# Tuning a minibinder against a Bacteroidia nucleotidyltransferase

The starting design was a 65-residue minibinder with two helices, set against a largely helical patch of a Bacteroidia nucleotidyltransferase. All structures and binding effects here were computed, and none was tested experimentally.

Target sequence: MREDAKDQTRLLHILEAIDNICEFTEGVSFNEYKSNKILRFAIIKNLEIVGEAAYLITKTFRSSYPEIEWDAMIGMRHVLVHGYYQIKDEIVWATIQTELVPLKEKIKQCQTKDSVTNEN

Starting binder: SILERMIYLLKLLIQALDDAKEEKKNSDDDDDEEIEEYIEDILILIRVVIRRIRKIVEKIIKENQ

The binder's first helix lay along the target from Ile87 to Glu99, touching it mostly through nonpolar side chains. The second covered the target from Glu69 to Gly83, and its Arg52 reached across to form a salt bridge with target Glu99. Each mutant was built on the best design so far, called the current lead, and compared with it. Every swap refers to the binder.

## 1. L9F and L45H

Binder Leu9, in the first helix, rested on target Ala94 and Glu99, while Leu45, in the second, met target Ala72, Met76 and Val79. As a result of L9F and L45H, predicted affinity was lost. The mutant could not be placed reliably. The larger phenylalanine may have been crowded, or the polar histidine may have suited its greasy surroundings poorly.

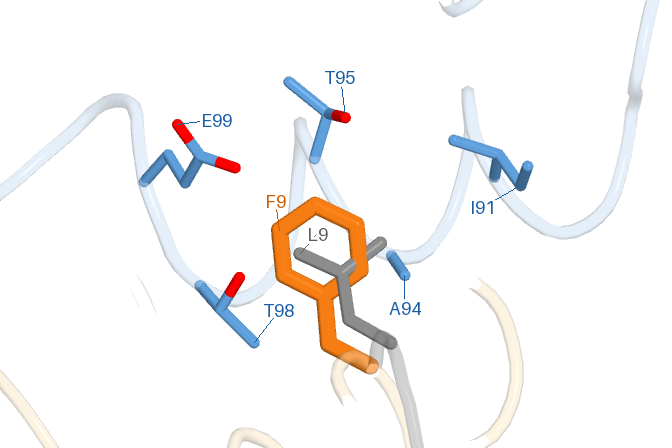
L9F near target Ala94, Thr98 and Glu99, with the old side chain gray, the new one orange and target residues blue. In every panel, a dashed line is a polar contact in that particular model; the text goes by what most predictions agree on, which may be fewer bonds.

## 2. K62R

Lys62, near the end of the binder's second helix, had no lasting contact with the target. The likely effect of K62R was that binding got neither stronger nor weaker. Arginine kept the charge and also stayed clear of the target, which probably explains the tie, although binder Arg5 and Leu12 slipped off target Thr98 and Ile87, respectively.

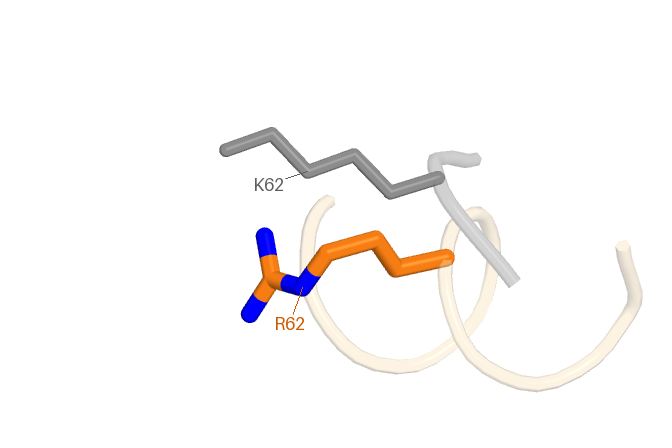
K62R, with the old binder overlaid on the new pose and no target residue close enough to draw.

## 3. L45T and V48I

Binder Leu45 sat on the nonpolar patch around target Met76, and Val48, a turn away, touched target Glu69 and Ala72. Bearing L45T and V48I, the binder was predicted to bind much less strongly. No dependable pose emerged. Short, polar threonine plausibly left the patch uncovered, though the isoleucine could have contributed.

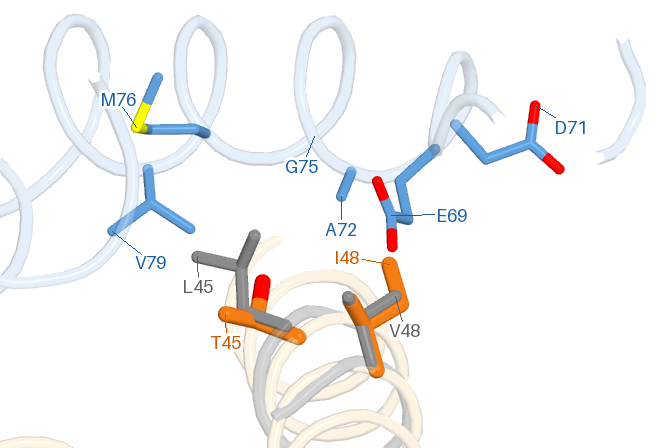
L45T and V48I near target Ala72, Met76 and Val79, with the mutant overlaid on the earlier pose.

## 4. A16K

Ala16, in the binder's first helix, only grazed target Ile87 and Ile91. There was reason to expect that A16K made binding weaker. Its placement was uncertain, but a charged amine is costly to bury and may have been unwelcome beside those isoleucines.

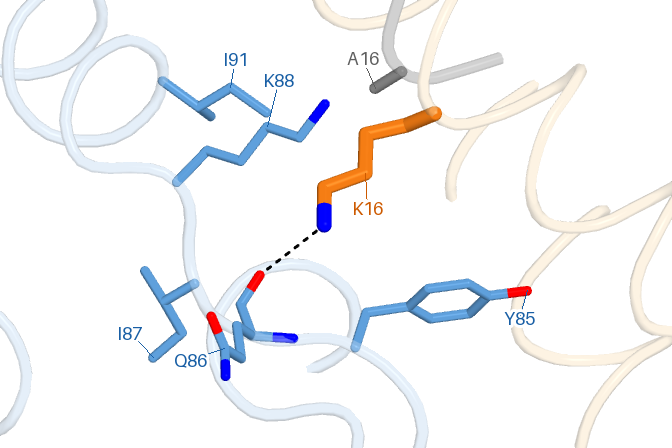
A16K beside target Ile87, Lys88 and Ile91.

## 5. R51M and R52W

Binder Arg51 brushed target Glu69, and Arg52 paired with target Glu99. Together, R51M and R52W were a predicted loss for binding. The complex had no trustworthy arrangement. Both swaps removed positive charge facing glutamates, a likely cost that could not be assigned to either alone.

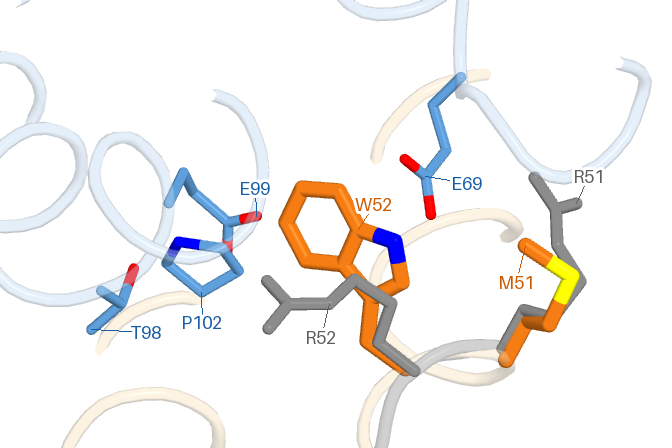
R52W and R51M near target Glu69 and Glu99, with the mutant overlaid on the earlier pose.

## 6. A16I and Y38L

Binder Ala16 made glancing contact with the target's isoleucines, while Tyr38, in the second helix, leaned on target Val79 and Gly83. The binder bearing A16I and Y38L performed like the current lead in the predictions. Ile16 met target Tyr84 and Ile87, and Leu38 met target His78, Val79, His82 and Tyr84. Binder Glu23 gained a hydrogen bond to target His82, but Leu13 left target Ile91. The gains and losses may have cancelled, and neither swap was kept.

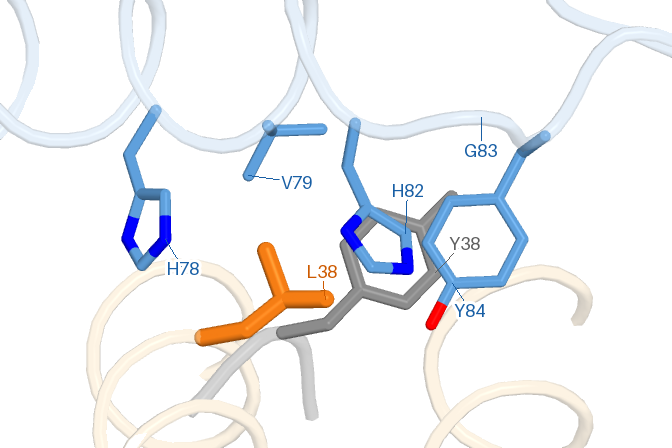
Y38L among target His78, Val79, His82 and Tyr84.

## 7. L9P

Binder Leu9 lay against target Ala94 and Glu99 from well within the first helix. As a result of L9P, much of the predicted affinity was lost. No convincing complex formed in the model. Proline cannot donate a backbone hydrogen bond, so it probably distorted the helix as well as removing leucine's packing.

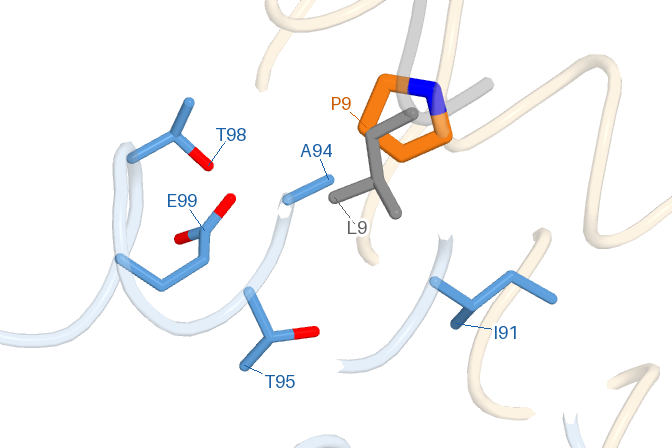
L9P facing target Ala94, Thr98 and Glu99.

## 8. I2M and L45F

Ile2, at the start of the binder's first helix, touched target Thr98, and Leu45 covered target Ala72, Met76 and Val79. The likely effect of I2M and L45F was that binding got stronger, and this mutant became the current lead. Met2 stayed on Thr98, while Phe45 packed against Met76 and reached target Thr95. The ring may have filled the space between the target's helices better, though it was not tested apart from the methionine.

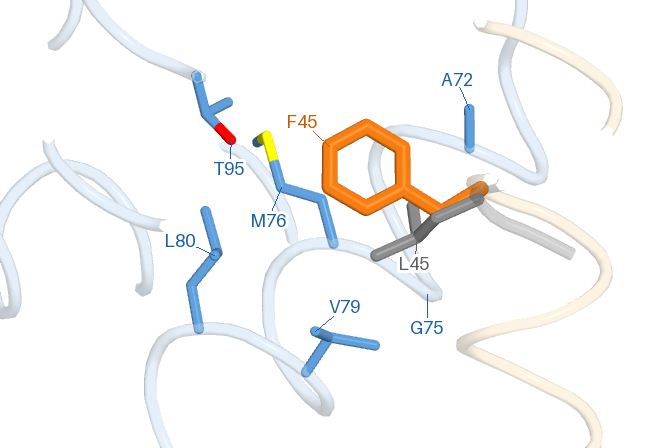
L45F among target Met76, Val79, Leu80 and Thr95.

## 9. E34A and R52M

Glu34, in the binder's second helix, had no regular target partner. Arg52 formed its salt bridge with target Glu99, hydrogen-bonded to the backbone of target Thr98 and rested on Pro102. Bearing E34A and R52M, the binder was expected to bind far less strongly. Its position on the target was unresolved. Methionine could replace neither of arginine's polar interactions, making it the likelier cause.

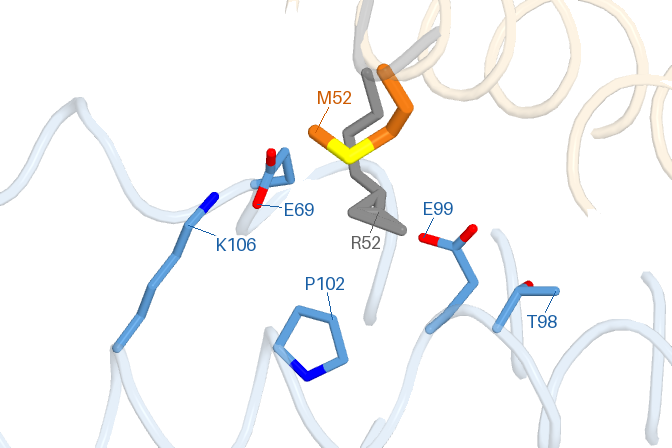
R52M near target Thr98, Glu99 and Pro102, with the mutant overlaid on the earlier pose.

## 10. D41N

Asp41, in the binder's second helix, lay against target Gly75 and His78 and hydrogen-bonded to the histidine. There was reason to expect that D41N made binding weaker. Neutral asparagine kept the packing but lost the hydrogen bond, while binder Glu37 picked up contact with His78. The missing bond may have mattered in this particular design.

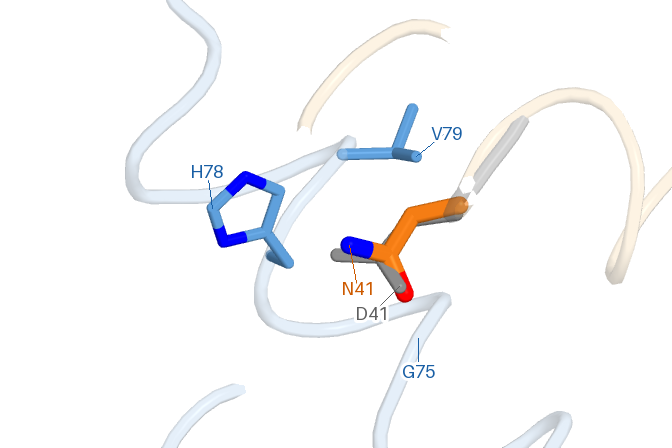
D41N beside target Gly75, His78 and Val79.

## 11. V48Y and R51K

Binder Val48 touched target Glu69 and Ala72, and Arg51 now formed a salt bridge with Glu69. V48Y with R51K was a predicted gain for binding, and the pair entered the current lead. Lys51 preserved the salt bridge. Tyr48 kept valine's partners and extended to target Glu99, packing against it and forming a hydrogen bond. That reach offered a plausible explanation, although the swaps were not separated.

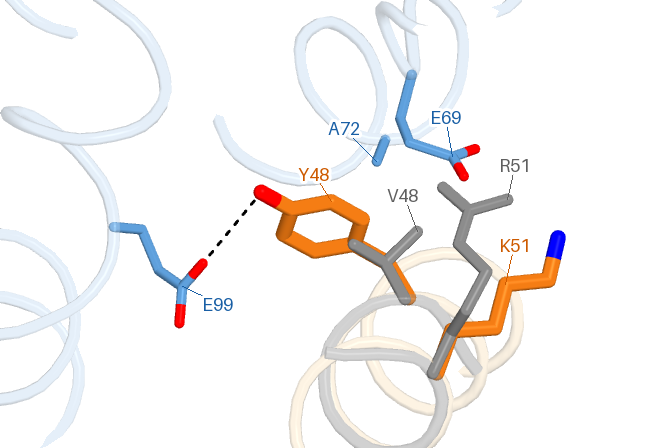
V48Y and R51K with target Glu69, Ala72 and Glu99.

## 12. L13A and R52K

Leu13, in the binder's first helix, packed against target Ile91, and Arg52 engaged target Thr98, Glu99 and Pro102. The binder bearing L13A and R52K was predicted to fall far short of the current lead. It found no reliable pose. Lysine kept the charge but lacked arginine's broad hydrogen-bonding group, and alanine removed nonpolar bulk. Either could have been responsible.

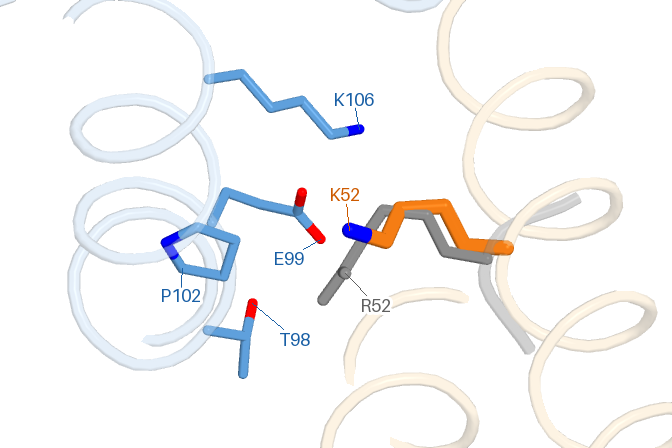
R52K near target Thr98, Glu99, Pro102 and Lys106.

## 13. A16Y and D41N

Binder Ala16 just reached target Ile91, while Asp41 hydrogen-bonded to target His78. As a result of A16Y and D41N, modelled affinity fell. Tyr16 packed on Ile91 and hydrogen-bonded to the target backbone at Gln86 and Lys88, while Asn41 lacked the bond to His78. Binder Gln15 also left target Ile87, so fitting the large ring may have disturbed its neighbours.

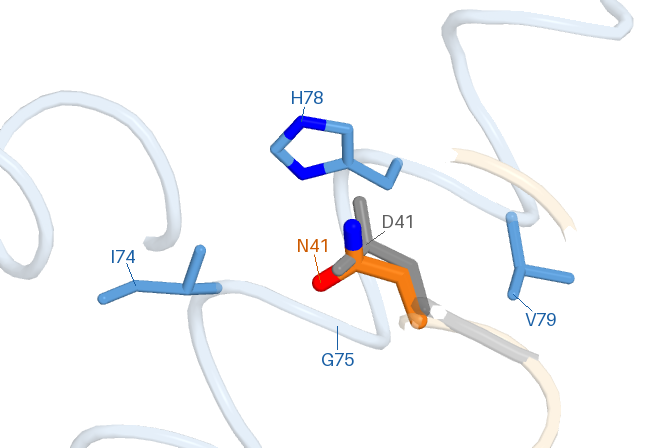
D41N near target Ile74, Gly75, His78 and Val79.

## 14. L9F and F45L

Binder Leu9 rested on target Ala94, and Phe45 on target Met76 and Thr95. The likely effect of L9F and F45L was that binding got much weaker. The docking arrangement was again doubtful. Moving the ring from one helix to the other may have crowded position 9 while underfilling position 45.

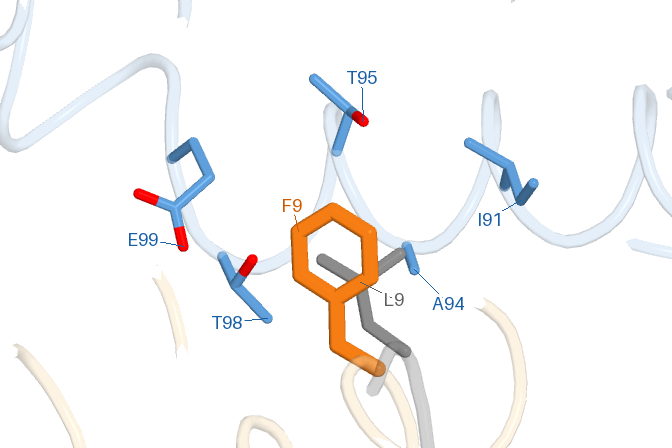
L9F opposite target Ile91, Ala94 and Thr95.

## 15. L12R and D41H

Leu12, in the binder's first helix, contacted target Ile87, Glu90 and Ile91, and Asp41 bonded to target His78. Bearing L12R and D41H, the binder was predicted to bind much less strongly. Arg12 gained a salt bridge with Glu90 but left Ile87, and His41 packed on target Gly75 and His78 without a hydrogen bond. The new charge pair apparently could not offset what was lost.

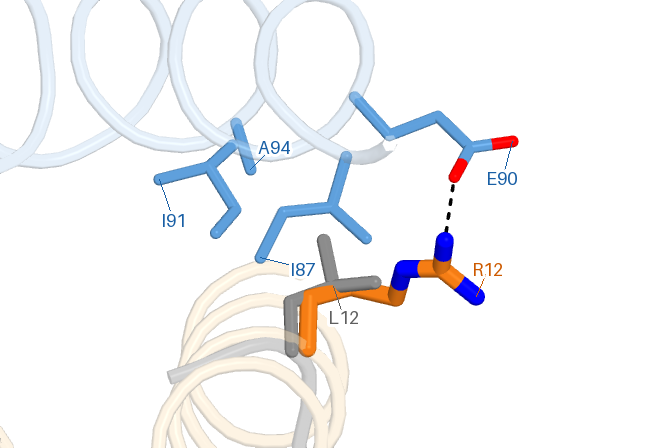
L12R among target Ile87, Glu90 and Ile91.

## 16. D41N

Binder Asp41 still met target Gly75 and His78, now in a design containing Tyr48 and Lys51. There was reason to expect that D41N made binding stronger, and it joined the current lead. Asn41 again lost the hydrogen bond, and binder Tyr48 stopped packing on target Glu99, so the contacts did not explain the gain. The contrast with mutant 10 suggested an effect that depended on context. Mutant 13 differed from this one only by A16Y, which marked that tyrosine as a liability.

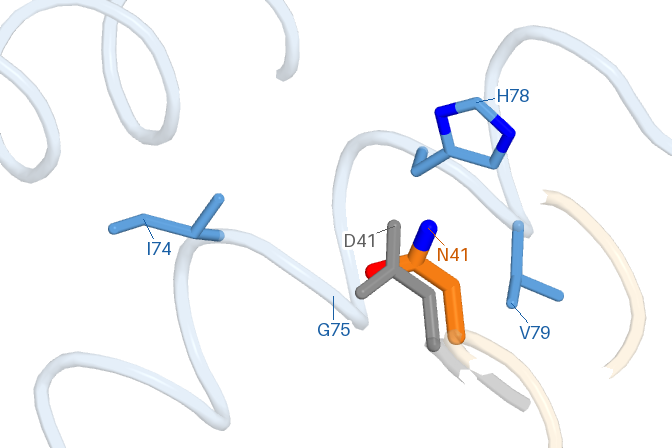
D41N alongside target Gly75 and His78.

## 17. L9V and A16L

Binder Leu9 contacted target Ala94 and Glu99, while Ala16 skimmed target Ile87 and Ile91. L9V with A16L was a large predicted loss for binding. Val9 scarcely reached Ala94, and Leu16 only brushed target Val79, Gln86 and Ile87. Binder Phe45 also lost target Val79 and Thr95. The shorter valine may have unsettled the seating of both helices.

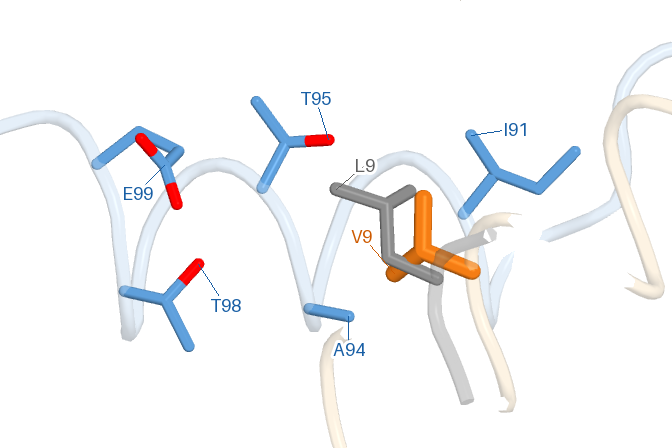
L9V across from target Ala94, Thr98 and Glu99.

## 18. M6V and A16L

Met6, in the binder's first helix, touched target Thr98, and Ala16 remained barely within reach of target Ile87 and Ile91. The binder bearing M6V and A16L outperformed the current lead in the predictions and replaced it. Val6 kept the Thr98 contact, while Leu16 settled against target Tyr85, Ile87 and Ile91. Binder Tyr38 gained a hydrogen bond to the backbone of target Val79, and Tyr48 re-engaged target Glu99. Leu16 seemed to fill spare room when Leu9 was retained, though Val6 may also have helped.

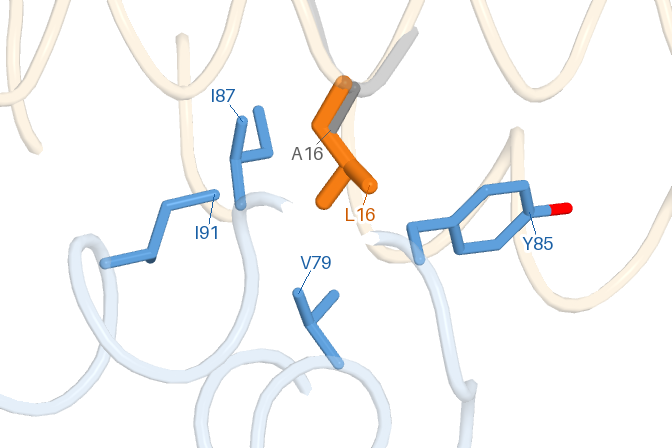
A16L among target Val79, Tyr85, Ile87 and Ile91.

## 19. Q15E

Gln15, in the binder's first helix, leaned on target Ile87. As a result of Q15E, predicted affinity was neither gained nor lost. Glu15 formed a salt bridge with target Lys88, but binder Leu13 left target Ile91, and Leu16 and Asp19 left target Tyr85. The charge pair may simply have balanced the lost packing, and glutamine stayed.

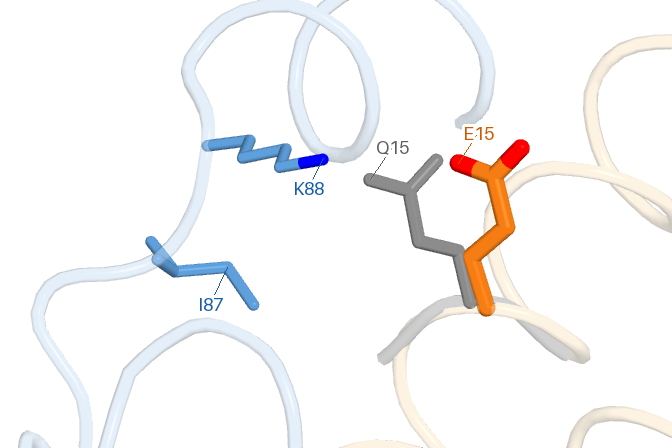
Q15E beside target Ile87 and Lys88.

## What the target wanted

The best design was mutant 18, carrying I2M, M6V, A16L, D41N, L45F, V48Y and R51K. It had a confidently modelled interface and was predicted to bind far better than the start.

Final binder: SMLERVIYLLKLLIQLLDDAKEEKKNSDDDDDEEIEEYIENILIFIRYVIKRIRKIVEKIIKENQ

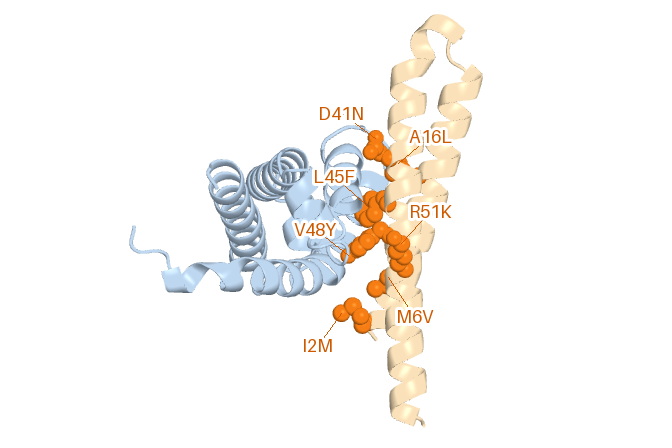
The whole final complex, with the target pale blue, the binder pale orange and side chains changed from the start as orange spheres.

On the binder's first helix, the predictions favored leucines at 9, 12, 13 and 16, covering the target's Ile87, Ile91 and Ala94, with nonpolar residues at 2 and 6 against target Thr98. Every mutant that replaced Leu9 fared worse, though only proline was tested alone. Lysine and tyrosine were both disfavored at 16.

On the second helix, they favored phenylalanine at 45 against target Met76, Val79, Leu80 and Thr95, tyrosine at 48 reaching target Glu99, and a positive charge at 51 facing target Glu69. Arg52, bonded to target Glu99 and the Thr98 backbone, looked best left alone, although its replacements always came with another swap. Tyr38 covered the target from His78 to Tyr85, but leucine was tolerated there alongside A16I. Asparagine at 41 helped only in the later design.

Overall, the predictions favored well-fitted nonpolar packing with polar bonds around it. They argued against proline in the first helix, small or polar residues at 45, and giving up packing to gain a salt bridge.